# Fitting a nanobody to a bacterial thioredoxin

How can a binder grip a surface built largely from loops, where greasy side chains lie among exposed backbone groups and polar residues? It must cover the nonpolar parts without stranding a charge or a hydrogen-bonding group away from water. This was the problem that a site on a bacterial thioredoxin posed for a nanobody.

Target: MMLHTKLNHIESTQQYQELLSSGKKIAVVCGRMGPMCIPVYDVMDSLKTKYPDVEFMDMEFDAPVAAETIRRLPETRSFQGLPFTVYFRDGKVAAATSSIQNKQQVKEILDAKLK

Starting nanobody: QVQLVESGGGLVQAGGSLRLSCAASGRTSSIKATGWFRQAQGKEREFVATIVMRSGETYYTNSVKGRFTISRDDATNTVYLQMNSLKPEDTAIYYCAAHARYRDPLTGLWIPEDYWGQGTQVTVSS

Predicted complex (target, then binder):
């Protein structure tokens, strides 16, 4: 199952673990092709060139990898809506949000937490 | 379970206006956001606008900013898309979509669900 976005996809737990262990800055948008998710994928795609040191990734919410990773995080367990957006720095969660976000909201998190 | 019914589509001249309605029924208290998408013939469905029910925050794709306004009437469980300054490029089937959630009583986890209407045609003549 693959999201129809311009973002690179996390499709396996091994890929997720390799990204976190790399020490890279990562933004993962875990969702579906639904009304609150699509705008966030678009925001992330629009920010790739301004934040070249951040890996912008998506992950399908209903895929096994999501159940094994993003959906098990303490930071996301109480979230009530999609997408789950999680920001990693040095293999650790630096921030997490649920639901739709606009470009300014995402930029504020990137500047505050992933700089 | 949520049902969505769109109405208000039709034929309009370029520069004109239309207002689309999306009436929700069923478990409407479970809806967190309602949005509009459109699909032109031969193209993929694209995002138009979303309103978050609790906050009232709105989000628009760039091509409709300043021309389209999404709004809601909580008393009637209806979301509107006011479309002004219409262009031939706005011609499409317009779909209402809702993002809802419910609590799974067995696990205690929140289960997200997306609902779609059947669509209403908007045709903008030049």
């Amino acid at each position: 199952m693959m999201l129809h976005t311009k973002l690179n996809h996390i499709e396996s737990t091994q890929q997720y673990q390799e990204l976190l262990s790399s020490g890279k800055k990562i933004a993962v948008v875990c969702g579906r092709m639904g009304p609150m998710c699509i705008p966030v994928y678009d925001v992330m795609d629009s920010l790739k060139t301004k934040y070249p040191d951040v890996e912008f990734m998506d992950m399908e919410f209903d895929a096994p990898v999501a159940a094994e990773t993003i959906r098990r995080l303490p930071e996301t367990r109480s979230f009530q809506g999609l997408p789950f957006t999680v920001y990693f720095r040095d293999g650790k969660v630096a921030a997490a949000t649920s639901s739709i976000q606009n470009k300014q909201q995402v930029k504020e998190i990137l500047d505050a937490k992933l700089k | 379970q949520v049902q969505l019914v769109e109405s208000g589509g039709g034929l309009v001249q370029a520069g004109g206006s239309l207002r689309l309605s999306c009436a929700a029924s069923g478990r409407t208290s479970s809806i967190k956001a309602t949005g509009w998408f459109r699909q032109a013939q031969g193209k993929e469905r694209e995002f138009v606008a979303t309103i978050v029910m609790r906050s009232g925050e709105t989000y628009y794709t760039n091509s409709v900013k300043g021309r389209f306004t999404i709004s809601r009437d909580d008393a009637t469980n209806t979301v509107y898309l006011q479309m002004n300054s219409l262009k031939p490029e706005d011609t499409a089937i317009y779909y209402c979509a809702a993002h809802a959630r419910y609590r799974d009583p067995l696990t205690g986890l929140w289960i997200p669900e997306d609902y779609w209407g059947q669509g209403t045609q908007v045709t903008v003549s030049s």

Numbering runs sequentially along each chain and follows no antibody scheme. All structures and outcomes here were predicted by computation, and none was checked by experiment.

At the start, the nanobody's framework and its CDR1 and CDR2 loops lay against the target's Pro35, Met36, Ile38, Pro39 and Ile100, while CDR3 reached the target's Arg32, Phe61, Gln80 and Leu82. Every change was made in the nanobody, and each candidate was built from and compared with the baseline, the best design up to that point.

## p.Val52Leu

With p.Val52Leu in CDR2, the nanobody was predicted to bind more tightly. Valine had only grazed target Ile100, whereas the longer leucine reached target Met36, a suitably nonpolar partner. The binder's Trp116 also settled against target Ile38. The added hydrophobic contact may explain the gain, and this candidate became the baseline.

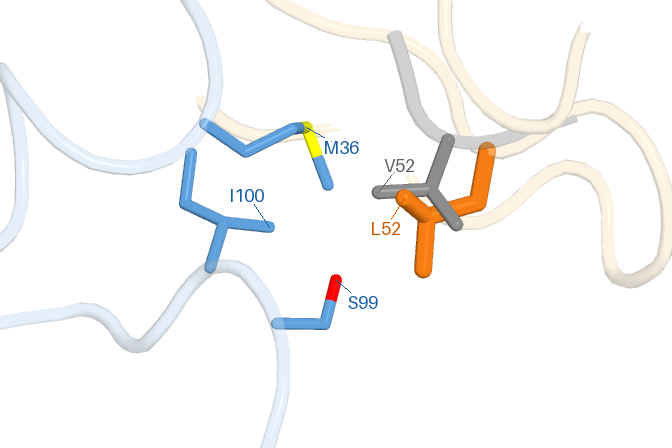
The p.Val52Leu change near target Met36, Ser99 and Ile100, with the old side chain gray, the new one orange and target residues blue. The close-ups each come from a single predicted structure, whose polar contacts are dashed; only those that persist from model to model count as bonds in the text.

## p.Ala98Lys

Predicted affinity fell with p.Ala98Lys in CDR3. Lysine, like alanine, hardly met target Pro35, and the binder's Leu52 lost its contact with target Met36. The long, charged side chain gained no partner and may have disturbed its neighbours. Ala98 stayed.

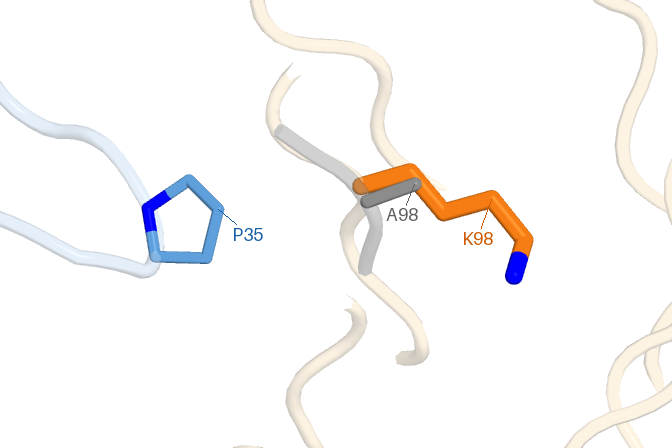
The p.Ala98Lys change beside target Pro35.

## p.Tyr59Lys

The CDR2 change p.Tyr59Lys was predicted to destabilize the complex severely. Tyrosine had rested against target Ile100, Gln101 and Asn102, but the lysine candidate could not be placed reliably on the target. A flexible, charged chain was probably a poor substitute for a flat ring, and the change was dropped.

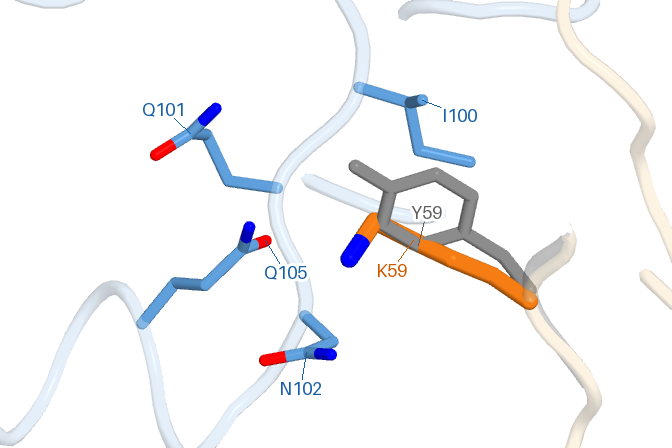
The p.Tyr59Lys candidate laid onto the baseline's pose, with target Ile100, Gln101, Asn102 and Gln105.

## p.Thr50Gly, p.Tyr59Arg, p.Pro112Ile and p.Asp114Lys

Combining p.Thr50Gly, p.Tyr59Arg, p.Pro112Ile and p.Asp114Lys sharply lowered predicted affinity. In the baseline, the binder's Thr50 and Tyr59 both touched target Ile100, its Pro112 lay against target Phe61 and Leu82, and its Asp114 met target Pro35. No dependable binding arrangement emerged for the candidate, and the loss could not be assigned to any one change. None was kept.

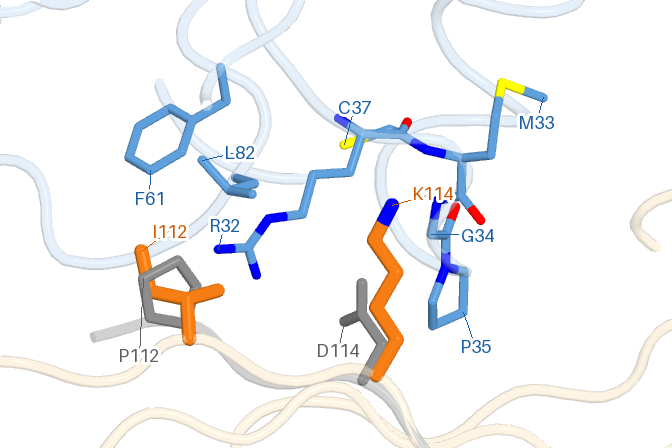
The p.Pro112Ile and p.Asp114Lys changes laid onto the baseline's pose, near target Arg32, Pro35, Phe61 and Leu82.

## p.Trp110Thr

A nanobody carrying p.Trp110Thr in CDR3 was predicted to bind much more weakly. Tryptophan's broad ring had covered target Gln80, which the small threonine scarcely reached. The binder's Leu52 gained contact with target Ile100, and its Arg101 hydrogen-bonded to the target's Gln80 backbone, but these apparently could not replace the lost surface. Trp110 was retained.

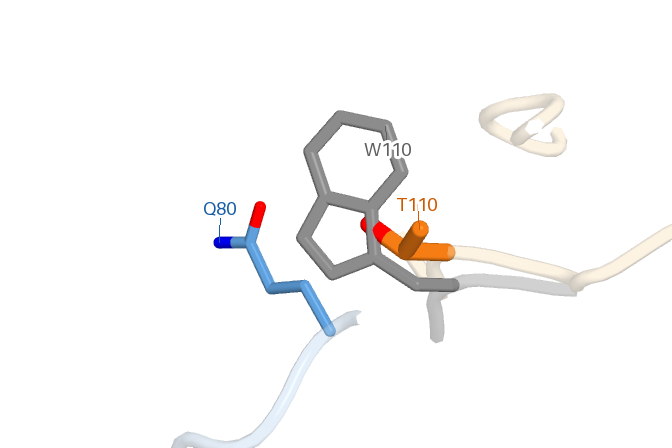
The p.Trp110Thr change next to target Gln80.

## p.Thr50Leu, p.His99Lys, p.Glu113Asp and p.Asp114Lys

Together, p.Thr50Leu, p.His99Lys, p.Glu113Asp and p.Asp114Lys were predicted to destabilize the complex greatly. The binder's His99 had lain against target Met36 and Leu82 and hydrogen-bonded to the latter's backbone, while its Glu113 only brushed target Arg32. The candidate's position was too uncertain to interpret. New positive charges near nonpolar surface were a plausible but unisolated cause, and the baseline stood.

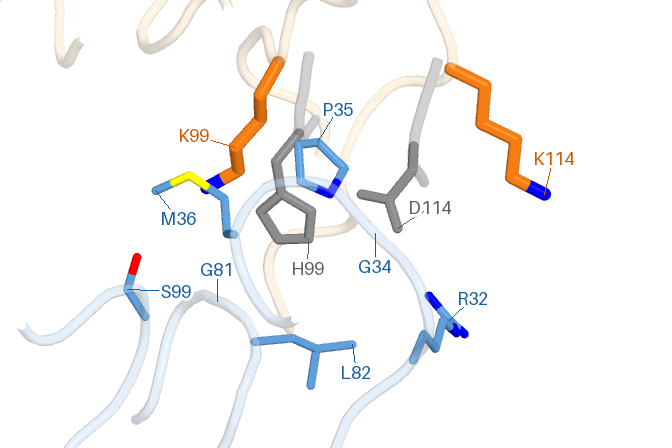
The p.His99Lys and p.Asp114Lys changes, with target Arg32, Pro35, Met36 and Leu82.

## p.Ala33Phe

Predicted affinity dropped steeply with p.Ala33Phe in CDR1. Alanine's methyl group had sat against target Met36, and with phenylalanine there was no trustworthy placement of the binder. An aromatic ring often suits methionine, so lack of room was a likely explanation. The alanine remained.

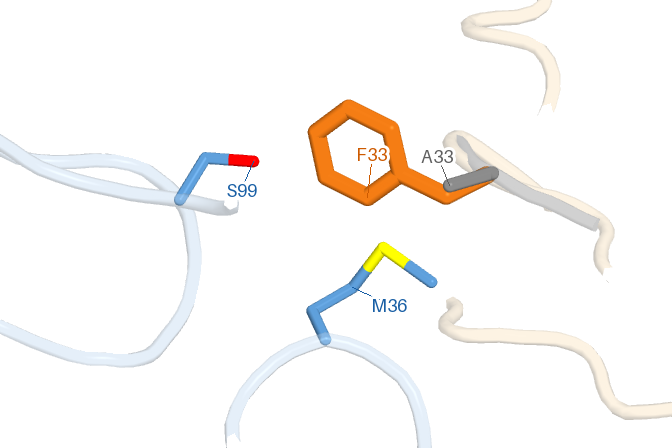
The p.Ala33Phe change with target Met36 and Ser99.

## p.Pro112Phe

In CDR3, p.Pro112Phe was predicted to stabilize the complex. Phenylalanine preserved proline's backbone hydrogen bond to target Arg32 and its contacts with target Phe61 and Leu82, and extended to target Gln80, Gly81 and Phe84. The ring appeared to fill a largely hydrophobic recess that proline had only partly occupied.

Elsewhere, the binder's Thr50 replaced Leu52 against target Met36, and its Tyr59 gained a hydrogen bond to target Gln105. This candidate became the baseline.

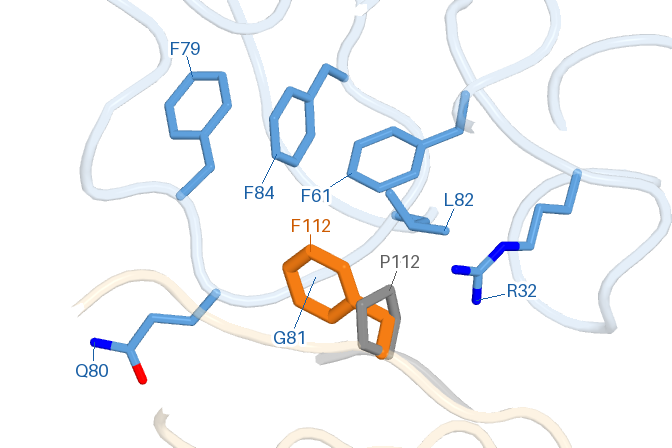
The p.Pro112Phe change among target Arg32, Phe61, Gln80, Gly81, Leu82 and Phe84.

## p.Tyr59Arg

On its own, p.Tyr59Arg gave a nanobody predicted to bind far more weakly. Arginine kept the hydrogen bond to target Gln105 but gave up tyrosine's packing against target Ile100, Gln101 and Asn102. Contacts also shifted elsewhere, with the binder's Phe37 leaving target Ile38. Taken with the lysine result, this suggested that the ring mattered more than the hydrogen bond. The change was discarded.

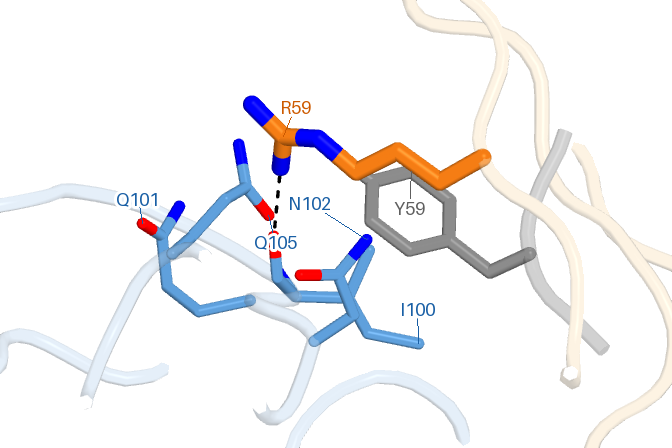
The p.Tyr59Arg change with target Ile100, Gln101, Asn102 and Gln105.

## p.Arg101Asp

Reversing a CDR3 charge with p.Arg101Asp caused a large fall in predicted affinity. Arginine had hydrogen-bonded to target Gln80, which the shorter aspartate hardly touched. The binder also lost contacts from its Phe47, Thr50 and Tyr59 to target Ile100, Met36 and Gln105, respectively. In this setting, the cost may have come from the wider rearrangement as much as from the missing bond. The baseline was unchanged.

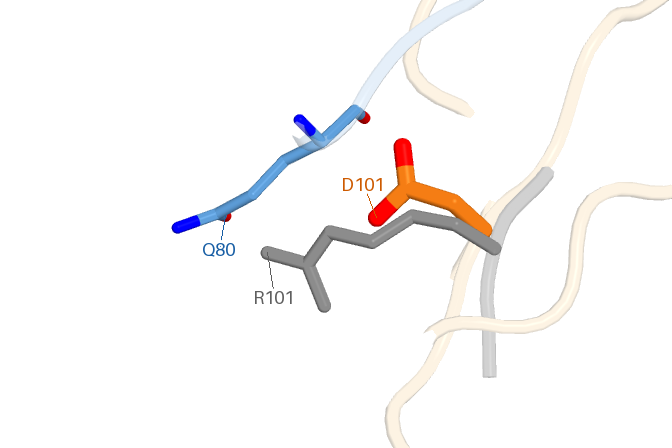
The p.Arg101Asp change beside target Gln80.

## p.Phe112Ile

The p.Phe112Ile candidate was predicted to bind more weakly. Isoleucine held the backbone hydrogen bond to target Arg32 and still touched target Gly81 and Leu82, but no longer packed against target Phe61, Gln80 or Phe84. Being hydrophobic was apparently not enough, since this recess seemed to need the ring's reach and shape. Phe112 stayed.

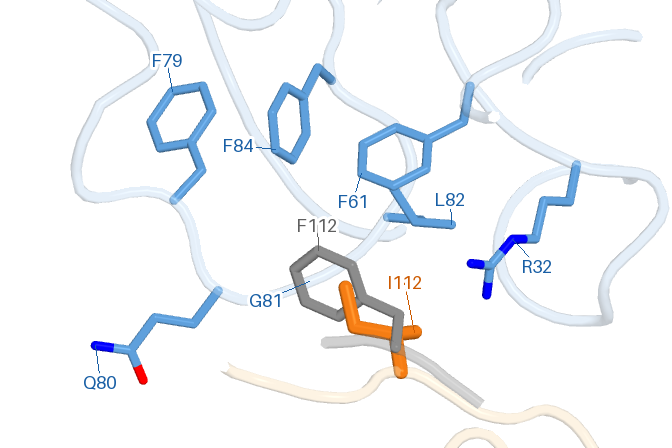
The p.Phe112Ile change amid target Arg32, Phe61, Gln80, Gly81, Leu82 and Phe84.

## p.Asp114Phe

Introducing p.Asp114Phe into CDR3 was predicted to destabilize the complex markedly. Aspartate had packed only against target Pro35, whereas phenylalanine spread along the target loop from Arg32 to Pro35. Meanwhile, the binder's Phe47 left target Ile100 and its Tyr59 left target Gln101, though new hydrogen bonds formed elsewhere. The contacts did not clearly explain so large a loss, and the change was rejected.

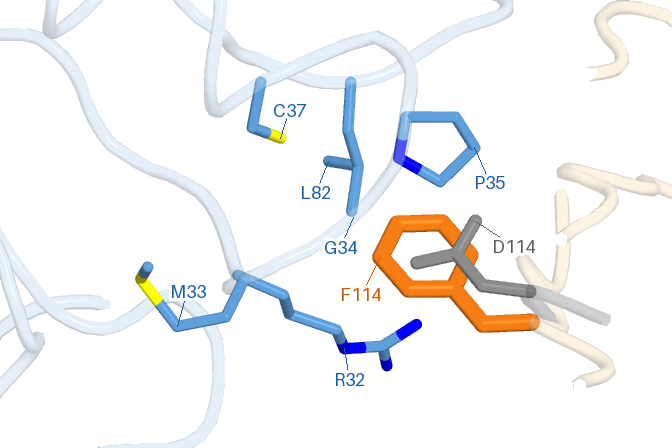
The p.Asp114Phe change along target Arg32, Met33, Gly34 and Pro35.

## p.Ala97Val

Predicted affinity fell a long way with p.Ala97Val, at the base of CDR3. Both side chains packed against target Pro35, but with valine the binder's Phe47 and Thr50 lost target Ile100, and Thr50 traded its contact with target Met36 for a hydrogen bond to the Pro35 backbone. The branched side chain may have pushed a close-fitting region out of register. Ala97 was kept.

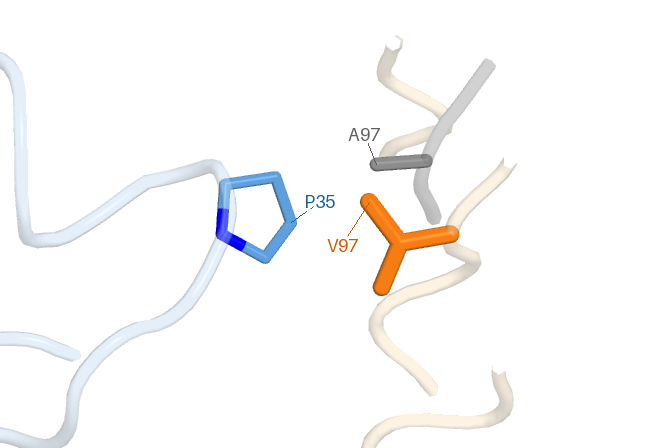
The p.Ala97Val change against target Pro35.

## p.Leu52Val, p.Tyr59Phe, p.His99Tyr and p.Arg101Asp

With p.Leu52Val, p.Tyr59Phe, p.His99Tyr and p.Arg101Asp together, predicted affinity rose. The restored Val52 packed against target Ile100, which leucine had been merely skimming. The binder's Phe59, lacking a hydroxyl, lost the bond to target Gln105 and the contact with target Gln101, but kept target Ile100 and Asn102 and added Pro39. Its Tyr99 retained histidine's contacts with target Met36 and Leu82, including the backbone hydrogen bond, and added target Pro35.

The binder's Asp101 barely reached target Gln80 and Gly81. Elsewhere, its Phe37 and Phe47 gained target Gly34 and Ile38, respectively, and its Thr50 hydrogen-bonded to the target's Pro35 backbone.

Better packing around the target's prolines may have helped, but no single change could be credited. Notably, the set included a change that had been very costly alone and reversed an earlier gain, so those effects seemed to depend on context. All four were carried into the new baseline.

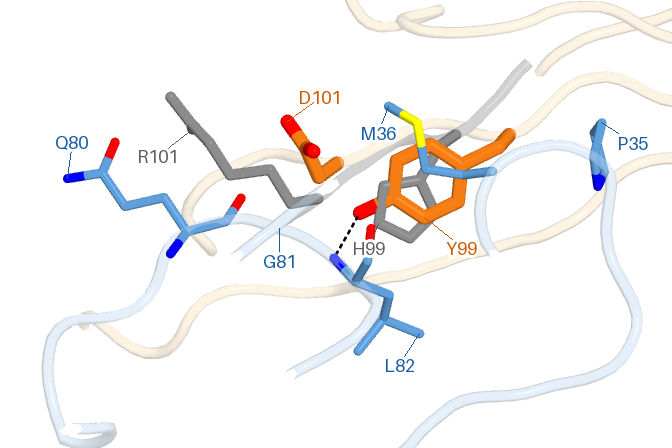
The p.His99Tyr and p.Arg101Asp changes with target Pro35, Met36, Gln80, Gly81 and Leu82.

## p.Thr34Gly

The CDR1 change p.Thr34Gly left predicted affinity essentially unchanged. Threonine and glycine both made only glancing contact with target Pro35, so removing the side chain probably took little from the interface. The baseline kept its threonine.

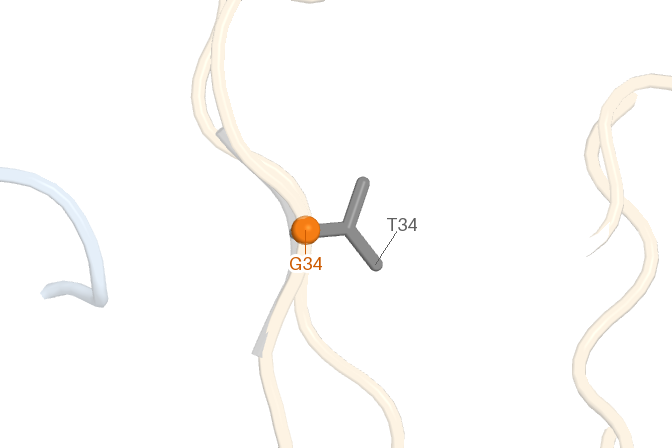
The p.Thr34Gly change, with no target residue close enough to be drawn.

## p.Tyr99Trp

Enlarging the ring through p.Tyr99Trp was predicted to destabilize the complex substantially. Tryptophan touched target Gly34 and Pro35, but lost target Met36 and Leu82, along with the hydrogen bond to the Leu82 backbone. The binder's Thr50 also lost its bond to target Pro35. The double ring was probably too bulky for a slot that had accepted histidine and tyrosine. Tyr99 remained.

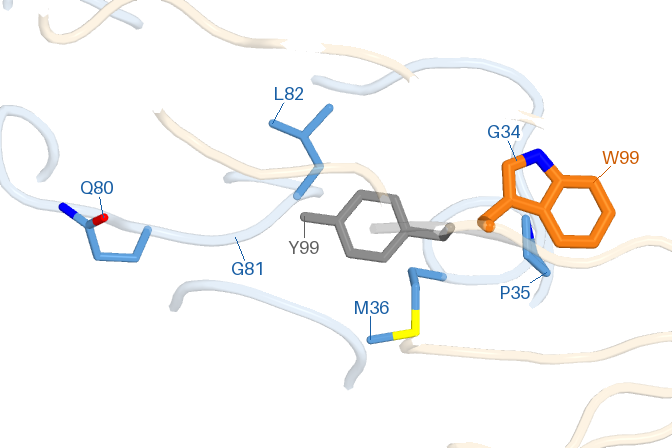
The p.Tyr99Trp change near target Gly34, Pro35, Met36 and Leu82.

## p.Ala33Glu

The p.Ala33Glu nanobody was predicted to bind much more weakly. Glutamate added target Pro35 to alanine's contact with target Met36, but neither side chain could balance its charge. The binder's Phe37, Phe47 and Thr50 lost contacts with target Gly34, Ile38 and Pro35, respectively. As with phenylalanine, crowding was plausible, perhaps compounded here by burying a carboxylate. The change was not kept.

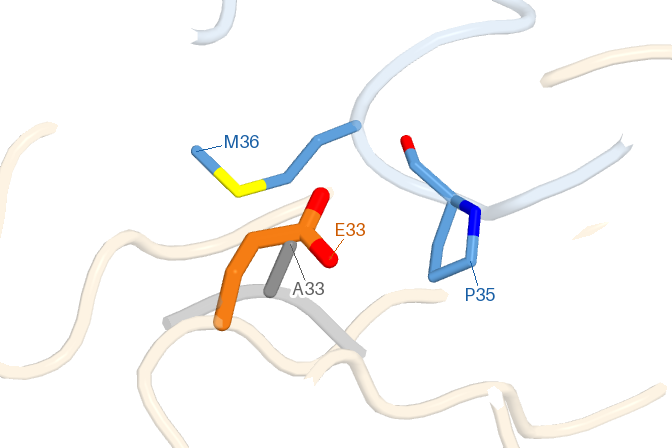
The p.Ala33Glu change against target Pro35 and Met36.

## The final design

The best design overall differed from the start by p.Tyr59Phe, p.His99Tyr, p.Arg101Asp and p.Pro112Phe. It was predicted to bind far more tightly than the starting nanobody, and its interface was modelled with confidence.

Final nanobody: QVQLVESGGGLVQAGGSLRLSCAASGRTSSIKATGWFRQAQGKEREFVATIVMRSGETFYTNSVKGRFTISRDDATNTVYLQMNSLKPEDTAIYYCAAYADYRDPLTGLWIFEDYWGQGTQVTVSS

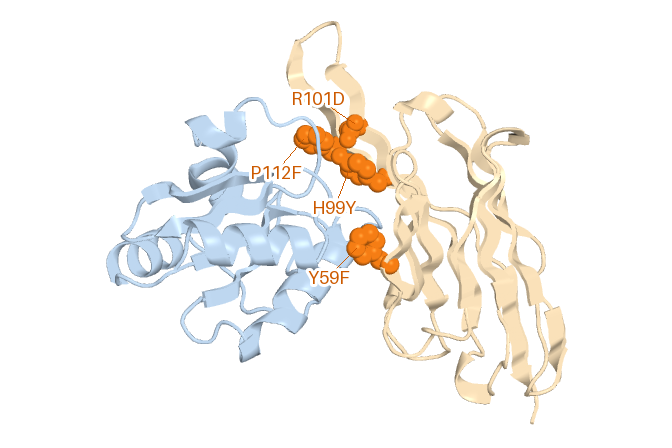
The whole final complex, with the target pale blue, the binder pale orange and side chains that differ from the start as orange spheres.

## What this target wants from a binder

The predictions favored well-fitted rings at several binder positions. Phenylalanine at 112 suited the recess lined by target Phe61, Leu82 and Phe84, and tryptophan at 110 covered target Gln80. Position 59 favored tyrosine or phenylalanine over target Ile100 and Asn102. Position 99 accepted histidine or tyrosine, spanning target Met36 and Leu82 and hydrogen-bonding to the Leu82 backbone.

Close to target Pro35 and Met36, the predictions favored alanine at binder positions 33 and 97. The binder's Phe37, Phe47 and Thr50 completed the cover from target Gly34 to Pro39, although none was varied alone. Preferences at binder positions 52 and 101 appeared to depend on the accompanying changes, while position 34 tolerated losing its side chain.

The predictions argued against lysine or arginine at binder position 59, lysine at 98, larger residues at 33 and 97, tryptophan at 99 and phenylalanine at 114. Added bulk was favored where it seemed to fill available space while leaving the main contacts intact.